Q: The target is a UBN2 domain-containing protein from Maleae, possibly just one domain of it, and the binder is a nanobody.

Target: MDLDVALREEEPDVPEEDDSTKITNKYEKWHKANRMTILIMKGAMSDTVRCGIADMESAKEFFASIEAKFKESDKAETGNLMNSLTTTKFVDGSAREHILGLIDIATKLNALDVAISDPFLVHLALNSLPSEYSQLKSTYNAQKEKWDLNELIAICVHEHKIREKQGC

Starting design: QVQLQESGGGLVQSGGSLRLSCAASRNDVNFVAMGWYRQAPGNQRELVASIEEDGFEMYVDSVKGRFTISRDIAENTVYLQMNSLNPEDTAVYYCKGLAYEEDDYYSYWGKGTQVTVSS

Co-folded model of the target and the binder:
Amino acid sequence: MDLDVALREEEPDVPEEDDSTKITNKYEKWHKANRMTILIMKGAMSDTVRCGIADMESAKEFFASIEAKFKESDKAETGNLMNSLTTTKFVDGSAREHILGLIDIATKLNALDVAISDPFLVHLALNSLPSEYSQLKSTYNAQKEKWDLNELIAICVHEHKIREKQGC
Amino acid sequence: QVQLQESGGGLVQSGGSLRLSCAASRNDVNFVAMGWYRQAPGNQRELVASIEEDGFEMYVDSVKGRFTISRDIAENTVYLQMNSLNPEDTAVYYCKGLAYEEDDYYSYWGKGTQVTVSS
Repeated sequence: MDLDVALREEEPDVPEEDDSTKITNKYEKWHKANRMTILIMKGAMSDTVRCGIADMESAKEFFASIEAKFKESDKAETGNLMNSLTTTKFVDGSAREHILGLIDIATKLNALDVAISDPFLVHLALNSLPSEYSQLKSTYNAQKEKWDLNELIAICVHEHKIREKQGC
Repeated sequence: QVQLQESGGGLVQSGGSLRLSCAASRNDVNFVAMGWYRQAPGNQRELVASIEEDGFEMYVDSVKGRFTISRDIAENTVYLQMNSLNPEDTAVYYCKGLAYEEDDYYSYWGKGTQVTVSS
């Protein structure tokens, strides 16, 4: 049974008494597909999600409501990720894990259709470092070469290692 | 000046393996990272894998589980073992080294080696 027909095609007109069996069967098939599609979508949802979406007679309208709910959640997640990306600062611990965390945020934003370019992310990562690394930002801005994210990680790890040896 | 020289490229059948090598001309350069990049015709050069001074490895998702980067620090040489090759891996492969010299960071590129994977 082609259950997705209720998502692809408009509801057929109500058959009249003199319409052919072909027309009547198309109408009944569409409505069976429509009911089954709604039940399948409801069965795939958690109780929490299901309670947040109004019941509808049309599978098309029900699916549109689900999409709108997920887009609303995506907008909130995008805002949270953007805030995290711009405000997260490296305090202590592993510089590698910090920068990998920023890359993970940028990857998640890209999956939500918010593209964060690597050059932009390098600047964000440099700005997230504490003042003892401020010379690194000045050095990057004075040179013509751009660093990849993996190179930025290696430099930060090396700079931390140098500072540990100097006892500062 | 340090120079990087790639070797080990060539023609290989789909499903085959190759091992790339990249040797530095001097052993006294401190590379804080070394890596492999590739460029297919019409595409931008992209990172494939990198290895840091402390042995931390990074891979692009498309090669994870198939490619392995390794390094001989004493010889200032980096390797890329490429297994389960497919035609989409066809590219010029470039070695890159990030050196710490005279309190600053410098990048060095190899000239590239061609890898061609036939169907």

How does this design sit?

A: All structures and binding outcomes here come from computation, not experiment. With each chain numbered sequentially, the nanobody lies mainly along the target's helical stretch from N150 to I162. Its CDR2 forms salt bridges with target R96 and K161, while framework Y37 and L47 meet target D148 and N150. CDR3 runs from target E145 to I162, and V32 in CDR1 rests against target H158.

Q: What does the swap A33N do?

A: A33, in CDR1, only grazes target A154. With asparagine, computed binding goes up, making this the best design so far. N33 packs against target A154 and hydrogen-bonds to N150, so the larger side chain probably fills space that alanine leaves empty.

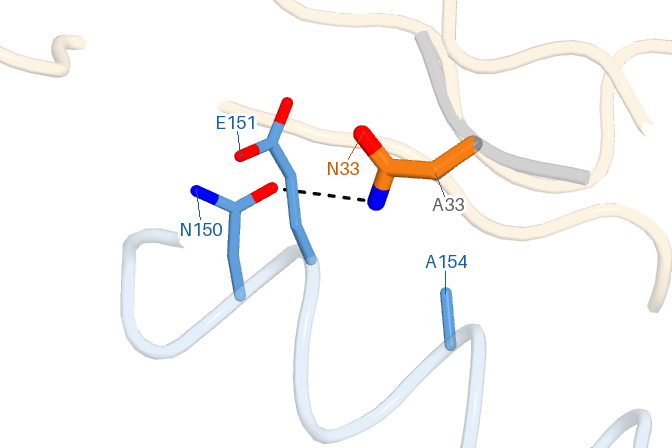
A33N is shown with the old side chain in gray, the new one in orange, and target N150, E151 and A154 in blue. The close-ups each come from a single predicted structure, whose polar contacts are dashed; a bond that most other predictions lack is treated as absent in the text.

Q: And adding D54W?

A: D54, in CDR2, forms a salt bridge with target R96. The swap is predicted to be neutral and is not kept. Tryptophan leans on target K161 instead, perhaps offsetting the lost charge pair.

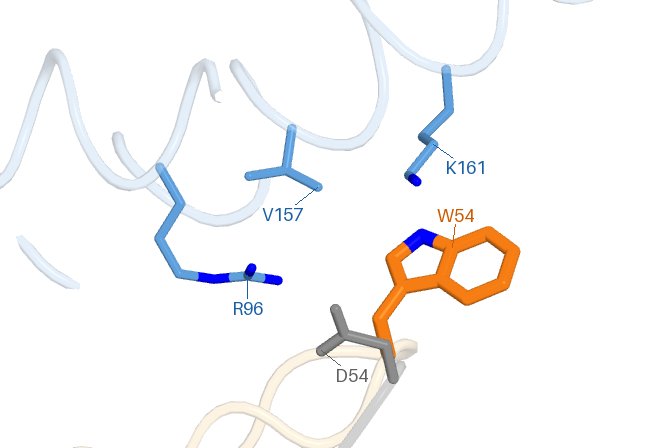
D54W is shown with target R96, V157 and K161.

Q: What about Y105L, in CDR3?

A: Y105 lies against target I155, H158 and E159 and hydrogen-bonds to E159. The variant ranks lower, so tyrosine stays. Leucine touches target W147 and I155, and binder Y100 loses target I162. New hydrogen bonds from binder E53 to target H158 and binder Y100 to target E159 apparently cannot make up for the missing ring and hydroxyl.

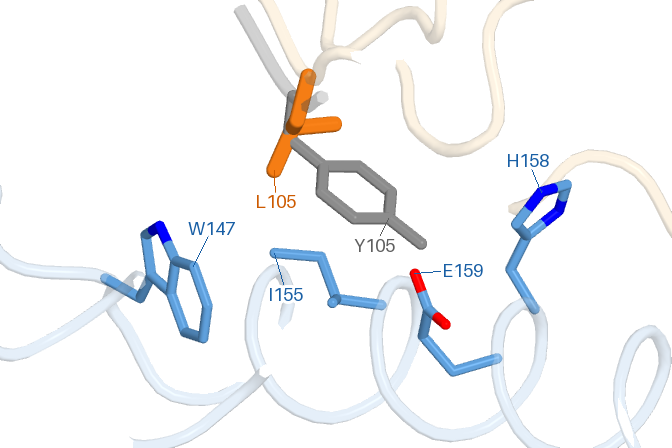
Y105L is shown with target W147, I155, H158 and E159.

Q: How does D103E fare?

A: D103, in CDR3, has no lasting contact with the target. Computed binding is essentially unchanged, and aspartate stays. Glutamate is longer but finds no steady partner either.

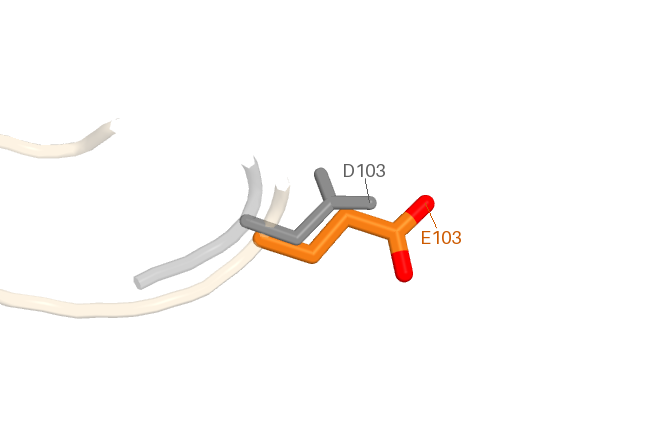
D103E is shown with no target residue near enough to draw.

Q: What happens with F56Q and K96I together?

A: F56, in CDR2, rests on target R96 and L100. The binder's K96, in CDR3, packs against target E151 and forms a salt bridge with it. The pair is predicted to impair binding severely and is dropped. The variant has no reliable pose from which to read new contacts. Losing aromatic packing, charge pairing or both could be responsible.

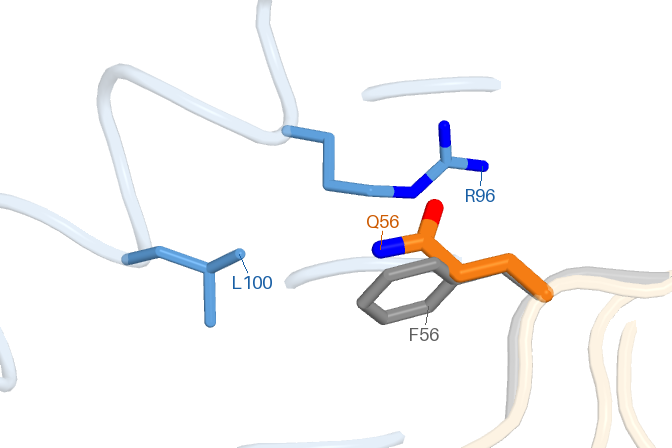
F56Q is shown with target R96 and L100, with the variant overlaid on the earlier design's pose.

Q: And N30H with D104N?

A: N30, in CDR1, just brushes target H158, as D104, in CDR3, does target T139. This variant ranks higher and becomes the best design so far, with N33 retained. Both new residues keep the same marginal contacts, which leaves the gain unexplained, and neither swap can be credited alone.

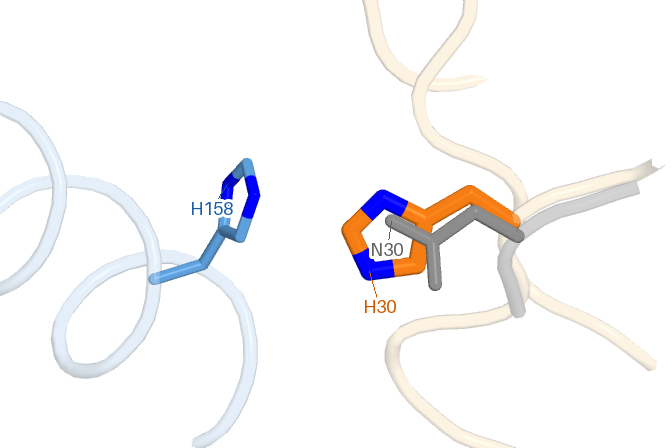
N30H is shown with target H158.

Q: What if N33 now becomes leucine, N33L?

A: N33 hydrogen-bonds to target N150 and sits against A154. The variant ranks about level, so asparagine stays. Leucine packs against target N150, E151 and A154. Binder S50 gains a hydrogen bond to target N150 as binder Y37 loses one, and binder F56 loses target L100. Filling this space may matter more than polarity.

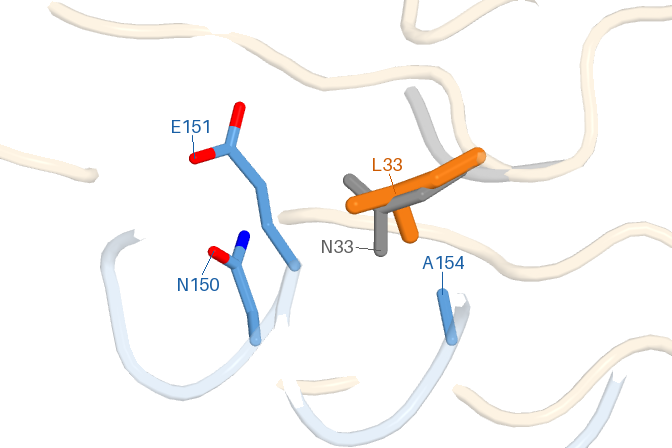
N33L is shown with target N150, E151 and A154.

Q: What comes of S107G?

A: S107, in CDR3, hydrogen-bonds to E145 in a target loop. Removing its side chain is predicted to be neutral, and serine is retained. Glycine hardly reaches E145, while binder H30 settles against target H158. The hydrogen bond seems dispensable, perhaps because water can replace it.

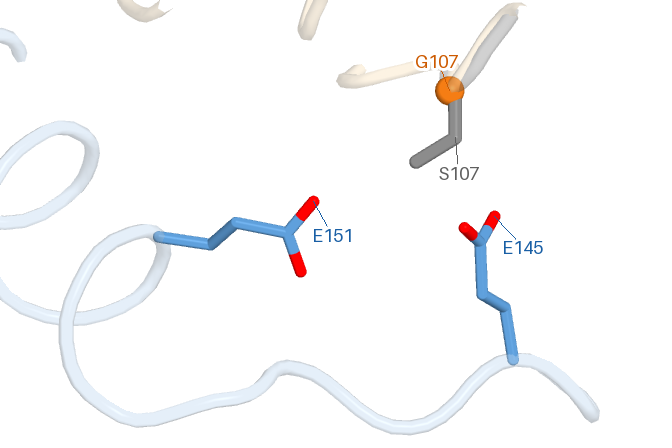
S107G is shown with target E145 and E151.

Q: The next round pairs V32I with E52D. How does it go?

A: V32 touches target H158, and E52, in CDR2, bridges to target R96 and packs against A154. Computed binding holds steady, and neither swap is kept. I32 spreads over target A154, I155 and H158. D52 keeps the salt bridge but loses the packing, and binder D54 gains a bridge to target K161. Gains and losses may cancel, or all may be minor.

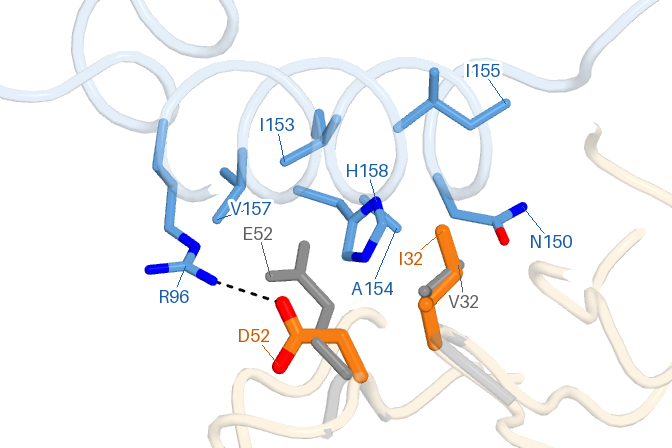
E52D and V32I are shown with target residues including R96, A154, I155 and H158.

Q: What about F56Y with L98F?

A: F56 contacts target R96 and L100, while L98, in CDR3, sits against target E151 and I155. The variant is expected to be a weaker binder and is set aside. Y56 keeps only target R96, and F98 adds target W147 to leucine's contacts. The lost packing or the bulkier ring could be at fault, but this round cannot separate them.

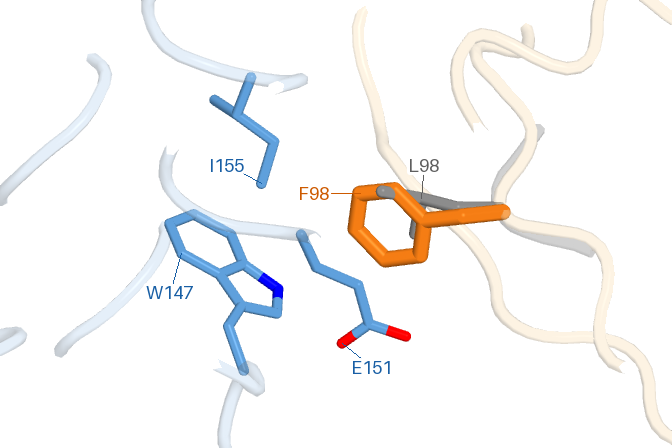
L98F is shown with target W147, E151 and I155.

Q: And F56Y alone?

A: Starting again from F56 against target R96 and L100, the swap is predicted to be neutral and is not adopted. Tyrosine again touches only R96, and binder S50 gains a hydrogen bond to target N150. This points to L98F as the likely cost in the previous round, perhaps because a rigid ring fits the helix less well than leucine.

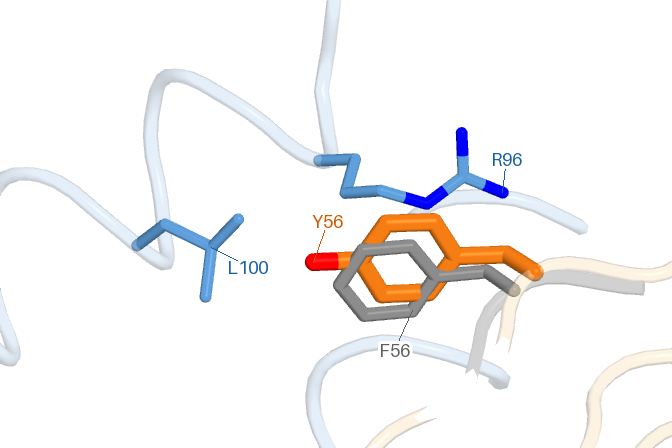
F56Y is shown with target R96 and L100.

Q: How do D54Y and Y100T do together?

A: D54 pairs with target R96, and binder Y100, in CDR3, covers target H158 and I162. The ranking hardly moves, so neither is carried forward. Y54 lies against target V157 and K161, while T100 only skims H158. Binder E53 gains a hydrogen bond to that histidine as binder Y105 loses one. New packing in CDR2 may compensate for what CDR3 gives up.

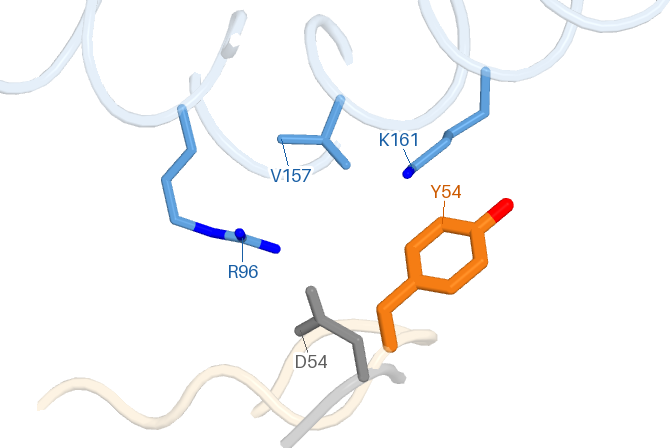
D54Y is shown with target R96, V157 and K161.

Q: What does E52D do by itself?

A: E52 has its salt bridge to target R96 and its contact with A154. Computed binding stays about the same, and glutamate remains. Aspartate keeps only the bridge, while further bridges form from binder D54 to target K161 and binder K96 to target E145. Either acid seems able to reach the arginine.

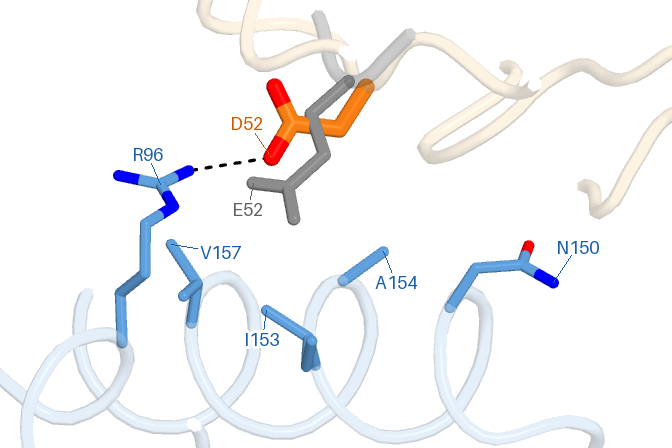
E52D is shown with target R96, N150, I153, A154 and V157.

Q: And D103G?

A: D103 still has no steady partner on the target. The swap is predicted to be neutral and is left out. Glycine makes no lasting contact either, which suggests this position lies outside the interface.

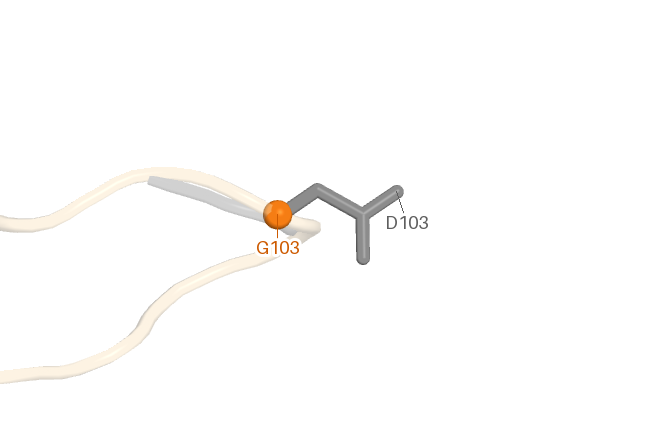
D103G is shown with no target residue close enough to include.

Q: What about N104T with Y105K?

A: N104 grazes target T139. Y105 packs against target I155 and E159 and hydrogen-bonds to H158 and E159. Computed binding goes down sharply, and the pair is rejected. T104 has no steady contact, while K105 bridges to target E145 and touches W147 and I155. Binder Y100 again loses target I162. The resemblance to Y105L suggests that losing tyrosine matters, though N104T may contribute.

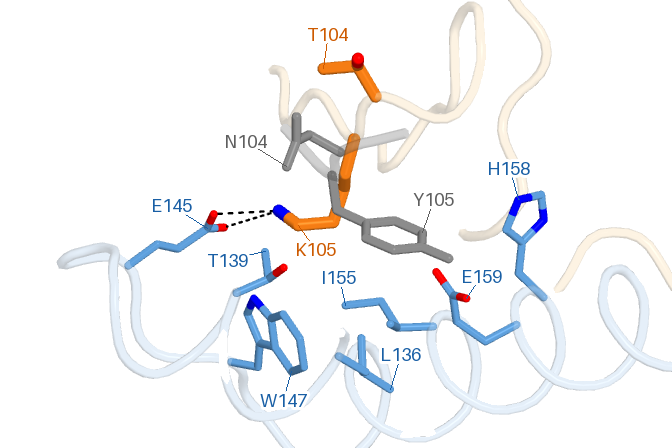
Y105K and N104T are shown with target residues including T139, E145, W147, I155, H158 and E159.

Q: Which design comes out best overall?

A: The one carrying N30H, A33N and D104N. It ranks far higher than the start, and its interface is predicted with confidence.

Final design: QVQLQESGGGLVQSGGSLRLSCAASRNDVHFVNMGWYRQAPGNQRELVASIEEDGFEMYVDSVKGRFTISRDIAENTVYLQMNSLNPEDTAVYYCKGLAYEEDNYYSYWGKGTQVTVSS

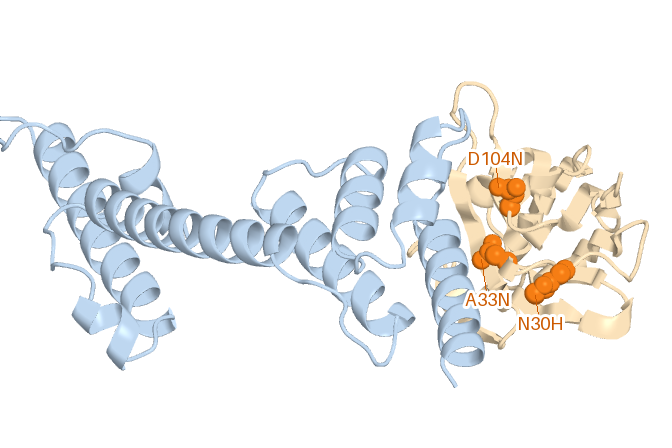
The final complex is shown with the target in pale blue, the binder in pale orange, and side chains that differ from the start as orange spheres.

Q: So what does this target want from a binder?

A: The predictions favor close coverage of its helical stretch from N150 to I162. On the binder, that means something larger than alanine at 33, either asparagine or leucine, against target N150 and A154. It also means tyrosine at 105 against target I155, H158 and E159, and probably leucine at 98. Binder H30 and N104 are favored as a pair, for reasons the contacts do not reveal.

Facing target R96, either acid serves at binder 52, and either phenylalanine or tyrosine at 56. Binder K96 pairs with target E151 and is best retained, although its own contribution is not isolated. Binder positions 54, 103 and 107 tolerate the swaps tried.

The predictions argue against leucine or lysine at 105, against removing the ring at 56 together with the charge at 96, and probably against phenylalanine at 98. An added contact does not by itself raise computed binding: each swap that newly reaches target W147 belongs to a design that ranks lower.